Shaping a nanobody against a Streptomyces DUF6907 protein

How does a binder grip a surface that mixes acidic and basic side chains with scattered nonpolar patches? Polar groups that give up water need new partners, and nonpolar groups need a close fit. That is the problem posed by this site on a DUF6907 domain-containing protein from Streptomyces.

The target sequence: MNILAQATDTRQATPGQAEPATGPQTWTFTNRDTDQPTTVTCMTGCSLDHRGDVATPTFASDIWCQTDRSDVTLPINESGKVEEYRVLGITLNVRPWDEKLSQRLPHASVEVIDDCWIEDLDPDALALVIATLESRLDVLRDSHTQLVKLRAEYEARP

The starting nanobody: QVQLVESGGALVQPGGSLRLSCAASGFTLSKVNQRWYRQAPGKEREWVAGMSSDEDSASYEDSVKGRFTISRDDARNTVYLQMNSLKPEDTAVYYCNVILRRQYWGQGTQVTVSS

Predicted starting complex, target first:
Amino acid sequence: MNILAQATDTRQATPGQAEPATGPQTWTFTNRDTDQPTTVTCMTGCSLDHRGDVATPTFASDIWCQTDRSDVTLPINESGKVEEYRVLGITLNVRPWDEKLSQRLPHASVEVIDDCWIEDLDPDALALVIATLESRLDVLRDSHTQLVKLRAEYEARP
Amino acid sequence: QVQLVESGGALVQPGGSLRLSCAASGFTLSKVNQRWYRQAPGKEREWVAGMSSDEDSASYEDSVKGRFTISRDDARNTVYLQMNSLKPEDTAVYYCNVILRRQYWGQGTQVTVSS
Repeated sequence: MNILAQATDTRQATPGQAEPATGPQTWTFTNRDTDQPTTVTCMTGCSLDHRGDVATPTFASDIWCQTDRSDVTLPINESGKVEEYRVLGITLNVRPWDEKLSQRLPHASVEVIDDCWIEDLDPDALALVIATLESRLDVLRDSHTQLVKLRAEYEARP
Repeated sequence: QVQLVESGGALVQPGGSLRLSCAASGFTLSKVNQRWYRQAPGKEREWVAGMSSDEDSASYEDSVKGRFTISRDDARNTVYLQMNSLKPEDTAVYYCNVILRRQYWGQGTQVTVSS
């Protein structure tokens, strides 16, 4: 079952009509499992450079499609030194020929901080992560208000 | 924590040779395909070489084929790029790359081919 590589179909334009939408990128690799060409339809939004996969005969289970939105950092002072930490990085992933169905379907991984990840999230699990973060954001806002008040109190101390 | 560390870049004369190393930690190289990329000033990063997870297949970009060889030492969890017959056009920062839950890149190592 090549369900996910084939689920993003090759769209056919109606004759005489221009379709503004384009389908996902497709490419072909030499499949080590069969010694034959195998066509992959990338997951929509995949940003991986597949030139190596096209050029290098590889096992189908090693094929990976991915988007990556892990470019947010926070500056953090540490012992008088400013450091930037990666936070809340997000990748969406598919391994179309993995032995596990959960890997063959699109799934998310969330980077909490600097290569600490919650991996292999299906949509319900990611929604739970989102809801949890939303709840904690309110606590952070309350804590910021309290911190401002506490700093003013301490600066007023004799 | 996954880390890739390249080394071995140097200034060499045309026709010279270098061997680049990429030491990996936090995962096992034999579980993934390995890739080498390079980026010359003002150019996009380009694929140079790749090797299958089992080491039985390797491929090279046309301009380096026959001159560059990718190899791996599983005991040291390190992938290599042997570069022979170097040309000024090979001048670039060289990066190793693997794909896991995200793409991982090393910091790069500078190769300069100049007389």

All structures here are predicted, and every gain or loss in binding is computed from them, not measured. Numbering runs sequentially along each chain and follows no antibody scheme. Each change is made in the binder, on the best design so far, and is carried forward only where stated.

1. In CDR3, Ile99 rests against target Leu48 and Trp64. What comes of shortening it with p.Ile99Val? The calculation has no clear preference, and isoleucine stays. Valine reaches the same two residues, which suggests that the extra carbon adds little on this nonpolar patch.

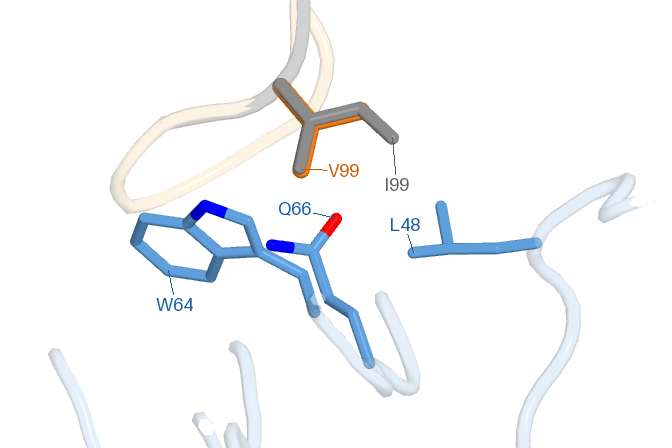
Close-up of p.Ile99Val, with the old side chain gray, the new one orange, and target Leu48, Trp64 and Gln66 blue. Here and below, any dashes link polar atoms that lie close in one sampled model; the description keeps to bonds found in a majority of the models.

2. Binder Tyr104 lies against target Asp115 and hydrogen-bonds to it. How does p.Tyr104Lys fare beside this acid? It is strongly disfavored by the calculation. The mutant cannot be placed reliably on the target, so its contacts are unknown. Possibly a flexible cation cannot replace the ring's combination of packing and hydrogen bonding.

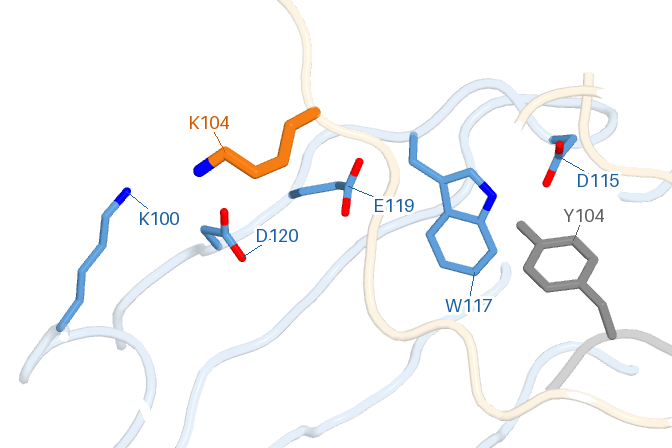
The p.Tyr104Lys mutant laid onto the earlier pose, with target Asp115, Trp117 and Glu119.

3. In CDR1, Asn33 forms a hydrogen bond with target Thr58. What does p.Asn33Tyr do? The calculation disfavors it. Tyrosine only grazes target Gly52, Asp53, Thr56 and Asp62, while binder Ser57 loses its packing against target Pro57. A well-placed polar contact seems to have been exchanged for several loose ones.

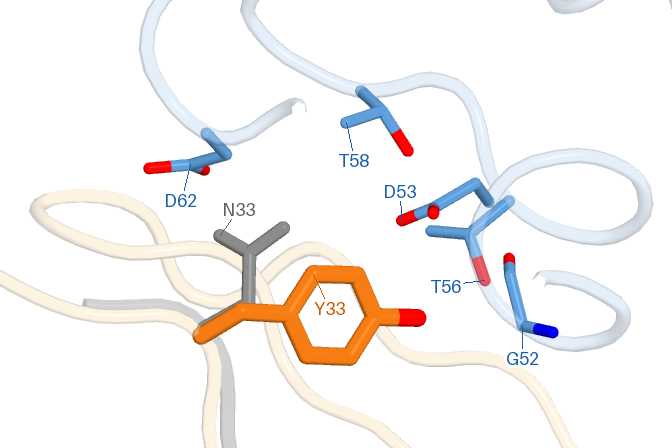
The p.Asn33Tyr change among target Gly52, Asp53, Thr56, Thr58 and Asp62.

4. In CDR2, Ser52 makes only glancing contact with target Arg32, Thr56 and Pro57. What follows from the longer, charged side chain of p.Ser52Lys? This mutant is disfavored. Lysine forms a salt bridge with target Asp33 and meets target Phe59, but the nanobody sits in a different pose. The new ion pair probably does not repay leaving the earlier arrangement.

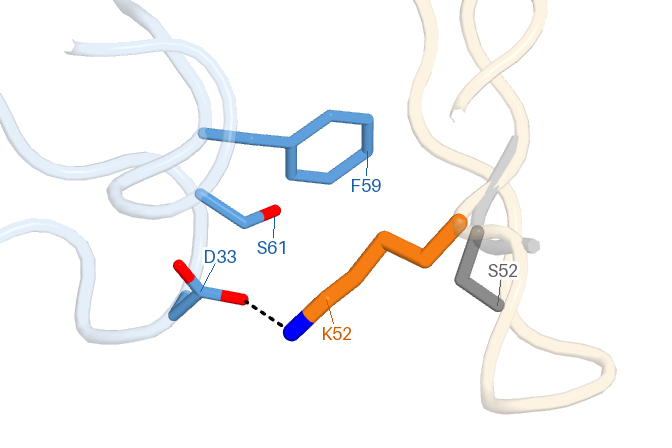
The p.Ser52Lys change with target Asp33, Phe59 and Ser61, the old binder laid onto the new pose.

5. Binder Ser57 hydrogen-bonds to target Arg32 and leans on target Pro57. How does p.Ser57Val compare? The calculation strongly disfavors it. Valine keeps only the proline contact. Binder Ser52 picks up a hydrogen bond to target Arg32, but binder Asp54 loses its salt bridge to that arginine, and binder Asn33 its bond to target Thr58. The cost may lie mainly with these disturbed neighbors.

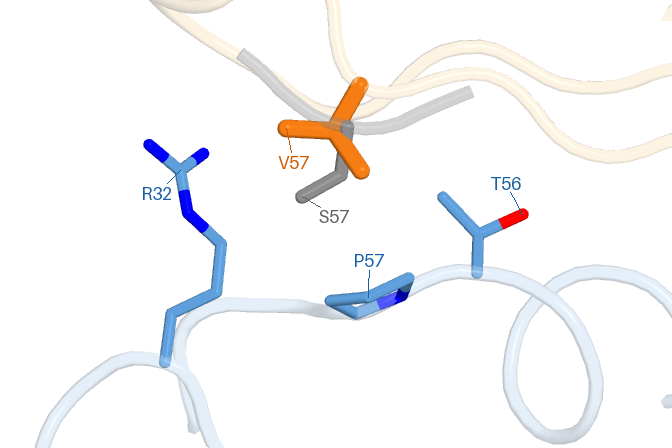
The p.Ser57Val change beside target Arg32, Thr56 and Pro57.

6. With Ser57 still touching target Arg32 and Pro57, what happens when p.Ser57Pro restricts the binder's backbone? The change is disfavored. The new proline lies against target Arg32, but binder Asp54 and Asp56 both lose their salt bridges to it, and Asp54 leaves target Phe59. A bridge gained between binder Arg102 and target Asp71 apparently cannot offset the disruption in CDR2.

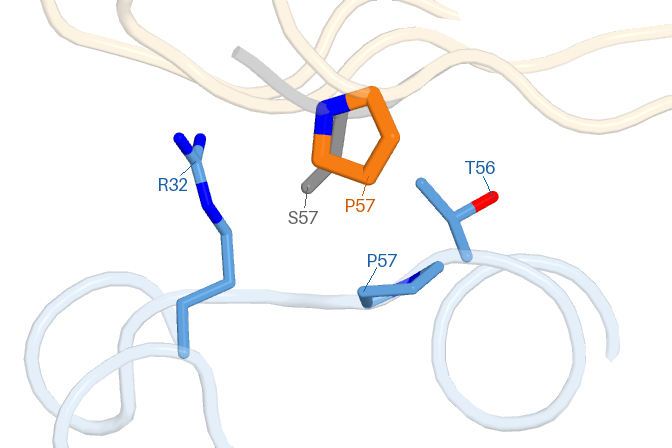
The p.Ser57Pro change with target Arg32, Thr56 and Pro57.

7. What if the same serine, with its bond to target Arg32 and contact with target Pro57, gives way to an indole through p.Ser57Trp? The calculation favors this mutant, and it becomes the best design so far. Tryptophan spreads across target Thr10, Arg32 and Pro57. The serine's hydrogen bond goes but the neighboring salt bridges survive, so the broad ring probably adds packing at little cost.

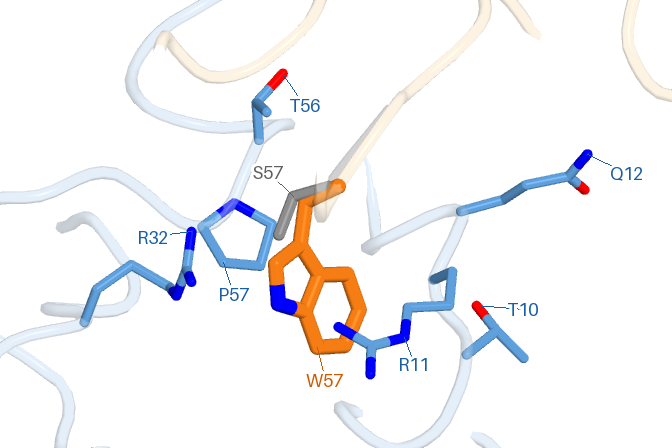
The p.Ser57Trp change with target Thr10, Arg11, Gln12, Arg32 and Pro57, the old binder laid onto the new pose.

8. In CDR3, Gln103 touches target Leu48 and makes a backbone hydrogen bond to target Gln66. What is the effect of p.Gln103Trp? It is strongly disfavored. The ring contacts target Leu48, Trp64 and Gln66, and the residue bonds to the backbone of Trp64, but the pose shifts. Binder Val2 loses its backbone bond to target Asp115, binder Arg35 trades target Asp49 for Asp53, and other bonds around Asp49 rearrange. Local packing seems to come at the expense of the wider fit.

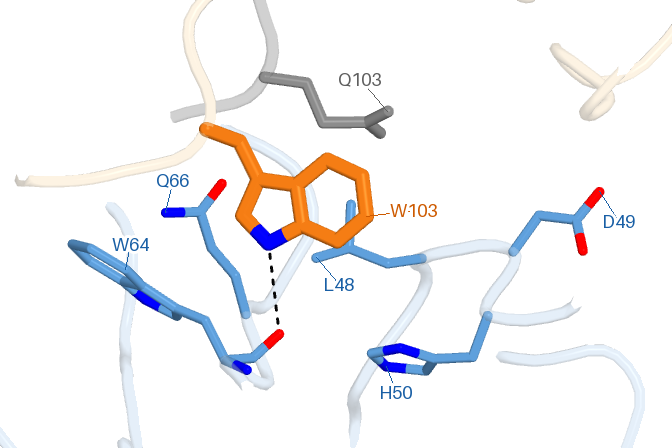
The p.Gln103Trp change among target Leu48, Asp49, Trp64 and Gln66.

9. Binder Trp57 now covers target Thr10, Arg32 and Pro57. How does a smaller nonpolar residue do in p.Trp57Ile? The calculation disfavors it by a wide margin. Isoleucine retains target Arg32 and Pro57 but not Thr10, and the nanobody moves. Binder Asp54 parts from target Arg32 and Phe59, and binder Arg35 from target Asp49. Taken with valine, this suggests that branching near the backbone suits the position poorly, and that being nonpolar is not enough.

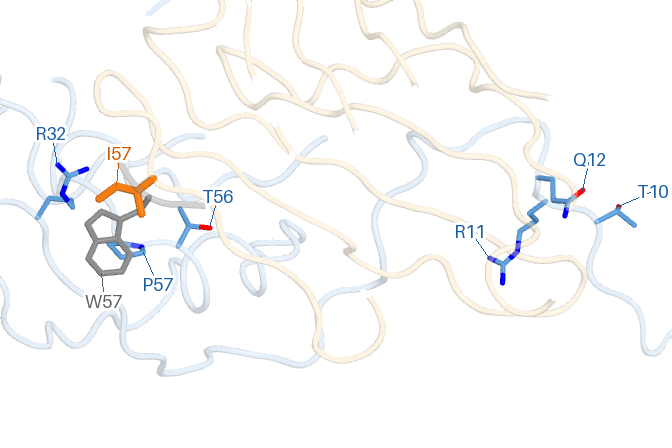
The p.Trp57Ile change near target Thr10, Arg32 and Pro57.

10. Binder Leu100 engages target Gln66 through a backbone hydrogen bond. What does p.Leu100Val bring? This mutant is strongly disfavored, and no dependable pose emerges. The contacts do not explain so large an effect, although valine's branching could alter how CDR3 holds its backbone.

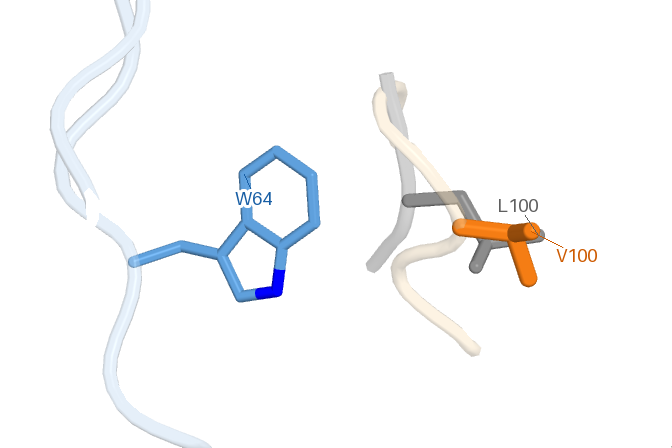
The p.Leu100Val mutant laid onto the earlier pose, with target Trp64.

11. Binder Asp54 forms a salt bridge with target Arg32 and rests on target Phe59. Where does the neutral amide of p.Asp54Gln leave the design? It is heavily disfavored by the calculation. Glutamine keeps the phenylalanine contact but loses the bridge, which points to the negative charge as the important feature.

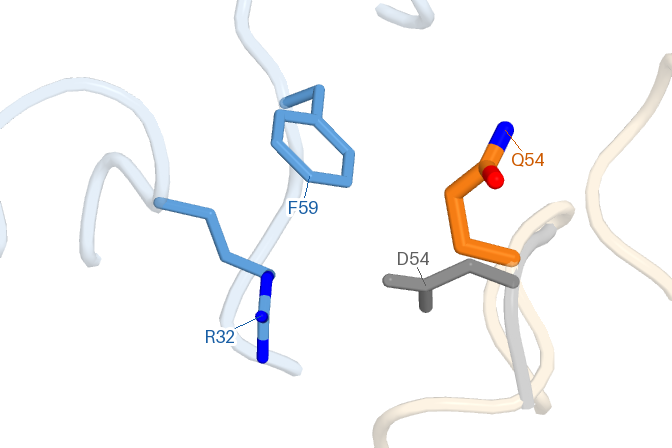
The p.Asp54Gln change with target Arg32 and Phe59.

12. Binder Ser59 nestles against target Ala55 and Thr56, hydrogen-bonding to the latter. How is p.Ser59Val received? The calculation strongly disfavors it and finds no trustworthy placement for the mutant. Valine removes the hydroxyl and adds bulk, either of which might spoil a close polar fit.

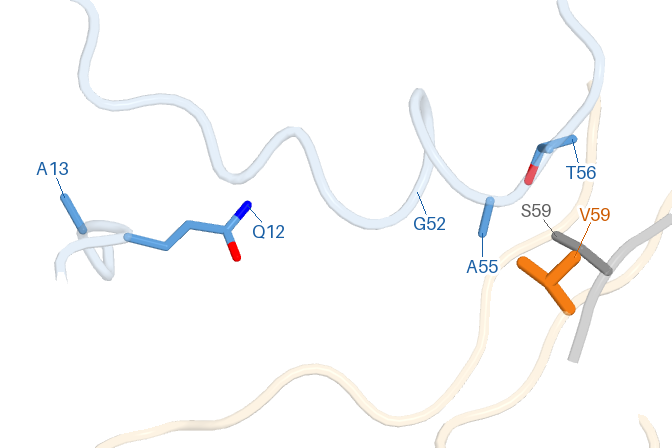
The p.Ser59Val change near target Gln12, Ala55 and Thr56.

13. Back at binder Leu100, whose backbone bonds to target Gln66, what does an aromatic ring do in p.Leu100Tyr? The change is strongly disfavored. Tyrosine finds no lasting contact with the target, and the pose shifts. Binder Arg35 swaps target Asp49 for Asp53, while binder Ser53 and Asp54 lose contacts with target Asp62 and Phe59, respectively. Since both a smaller and a larger residue fare badly, leucine may help shape the loop.

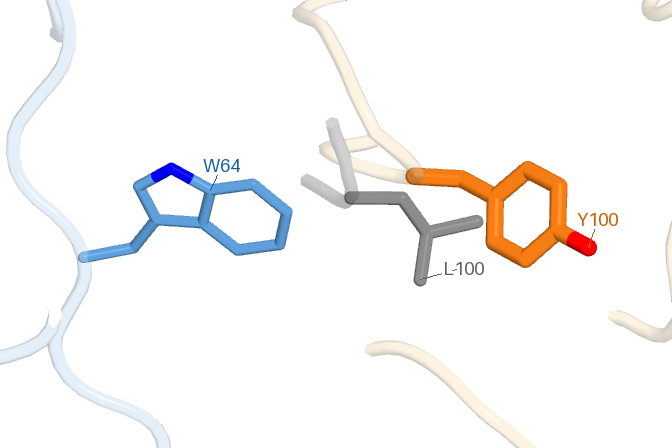
The p.Leu100Tyr change with target Trp64.

14. Binder Ser53 hydrogen-bonds to target Asp62. What results when p.Ser53Tyr puts the hydroxyl at the end of a ring? The calculation disfavors it sharply. Tyrosine merely brushes target Phe59 and Asp62. In the shifted pose, binder Arg45 gains a backbone bond to target Arg51, but binder Asn33, Asp54 and Leu100 lose contacts with target Thr58, Phe59 and Gln66, respectively. The bond to the acid probably needs serine's short reach.

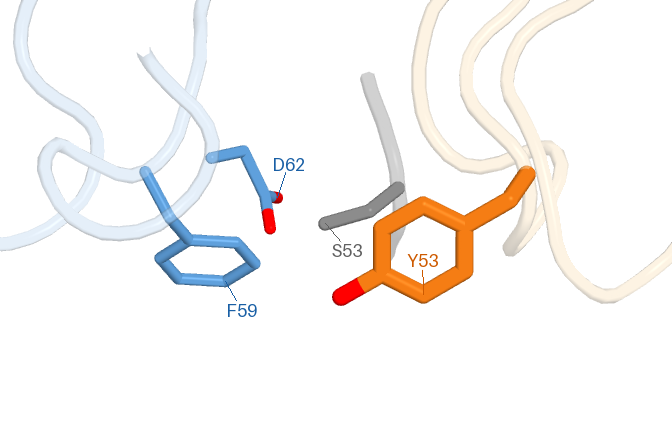
The p.Ser53Tyr change beside target Phe59 and Asp62.

15. Binder Arg102 forms a salt bridge with target Glu111 and lies on target Trp117, close to the like charge of target Arg86. How does the balance fall with p.Arg102Trp? It is strongly disfavored. Tryptophan contacts target Arg69 and Trp117 but cannot make the bridge, and the nanobody shifts. Binder Tyr37 and Arg45 gain hydrogen bonds, while binder Ser53, Asp54 and Ser59 each lose a contact. The ion pair seems worth more than any relief from repulsion.

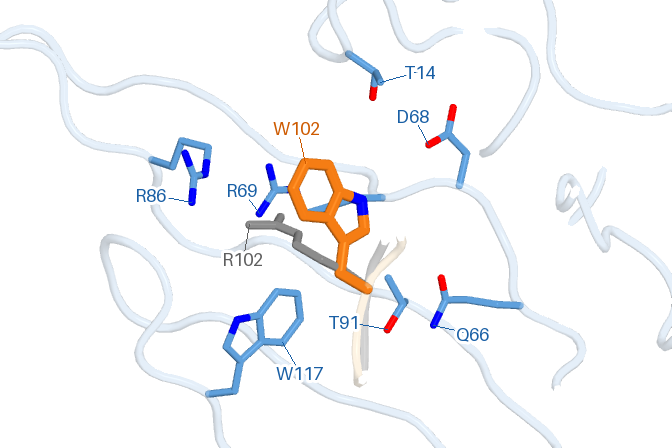
The p.Arg102Trp change among target Arg69, Arg86 and Trp117.

16. Binder Ser59 still touches target Ala55 and bonds to target Thr56. What about a longer polar side chain, from p.Ser59Gln? The calculation strongly disfavors it, and the pose is too uncertain to read. Glutamine can form hydrogen bonds yet shares valine's fate, so small size likely matters here.

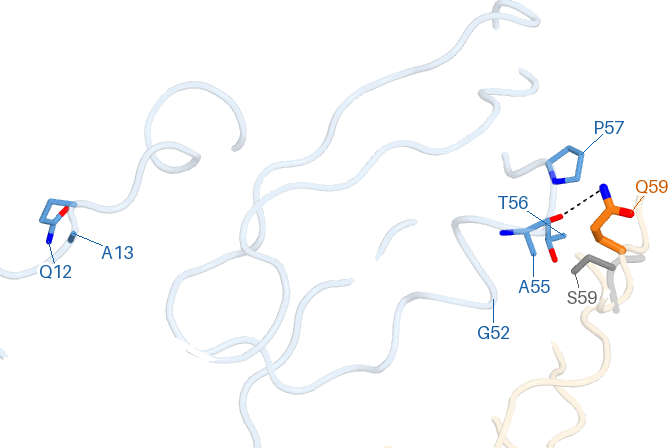
The p.Ser59Gln change near target Ala55, Thr56 and Pro57.

17. In CDR2, Gly50 scarcely reaches target Thr56. What happens on adding a ring with p.Gly50Phe? The mutant is favored by the calculation and is carried forward. Phenylalanine settles against target Gly52, Asp53 and Thr56, though binder Trp47 loses its packing with target Ala55, and binder Ser59 its packing with target Thr56. The ring probably fills space that glycine leaves empty, outweighing those losses.

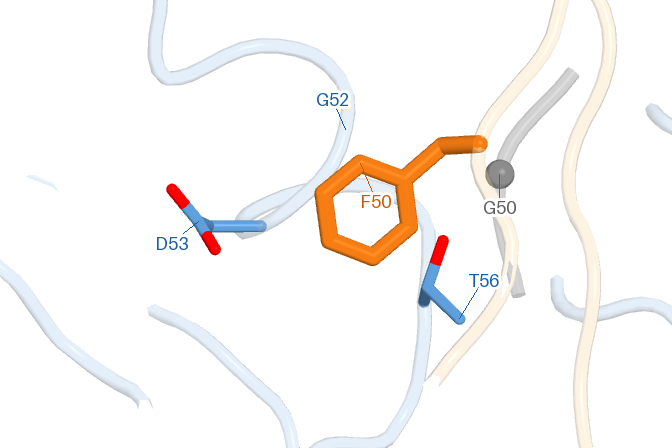
The p.Gly50Phe change with target Gly52, Asp53 and Thr56.

The best design overall is p.Gly50Phe + p.Ser57Trp. The calculation strongly favors it over the starting nanobody and predicts its interface with confidence.

Its sequence: QVQLVESGGALVQPGGSLRLSCAASGFTLSKVNQRWYRQAPGKEREWVAFMSSDEDWASYEDSVKGRFTISRDDARNTVYLQMNSLKPEDTAVYYCNVILRRQYWGQGTQVTVSS

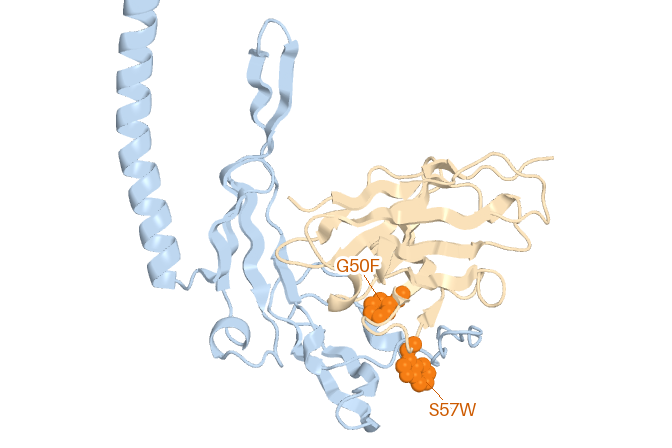
The whole final complex, with the target pale blue, the binder pale orange, and the side chains from p.Gly50Phe + p.Ser57Trp as orange spheres.

What, then, does this target want from a binder? The predictions favor aromatic packing added where it leaves the polar network intact. In CDR2, that means phenylalanine at 50, against target Gly52, Asp53 and Thr56, and tryptophan at 57, which in the final model covers target Arg11, Gln12, Ala13, Arg32 and Pro57. Around them, the predictions favor an acid at binder 54, joining binder Asp56 on target Arg32, and short polar residues at binder 33, 53 and 59 for target Thr58, Asp62 and Thr56, respectively.

In CDR3, they favor leucine at 100, glutamine at 103, arginine at 102 for target Glu111, and tyrosine at 104 for target Asp115. Either isoleucine or valine serves at 99. Binder Arg101, which bridges to target Asp115 and Glu119, and binder Arg35 and Tyr37, which bond to target Asp49, also carry the modelled interface, though no mutant tests them.

The predictions argue against valine, isoleucine or proline at binder 57, lysine at 52 or 104, larger residues at 59, and the bulky rings tried at 33, 53, 100, 102 and 103. On this surface, they favor a new contact when the existing pose, salt bridges and most hydrogen bonds survive it.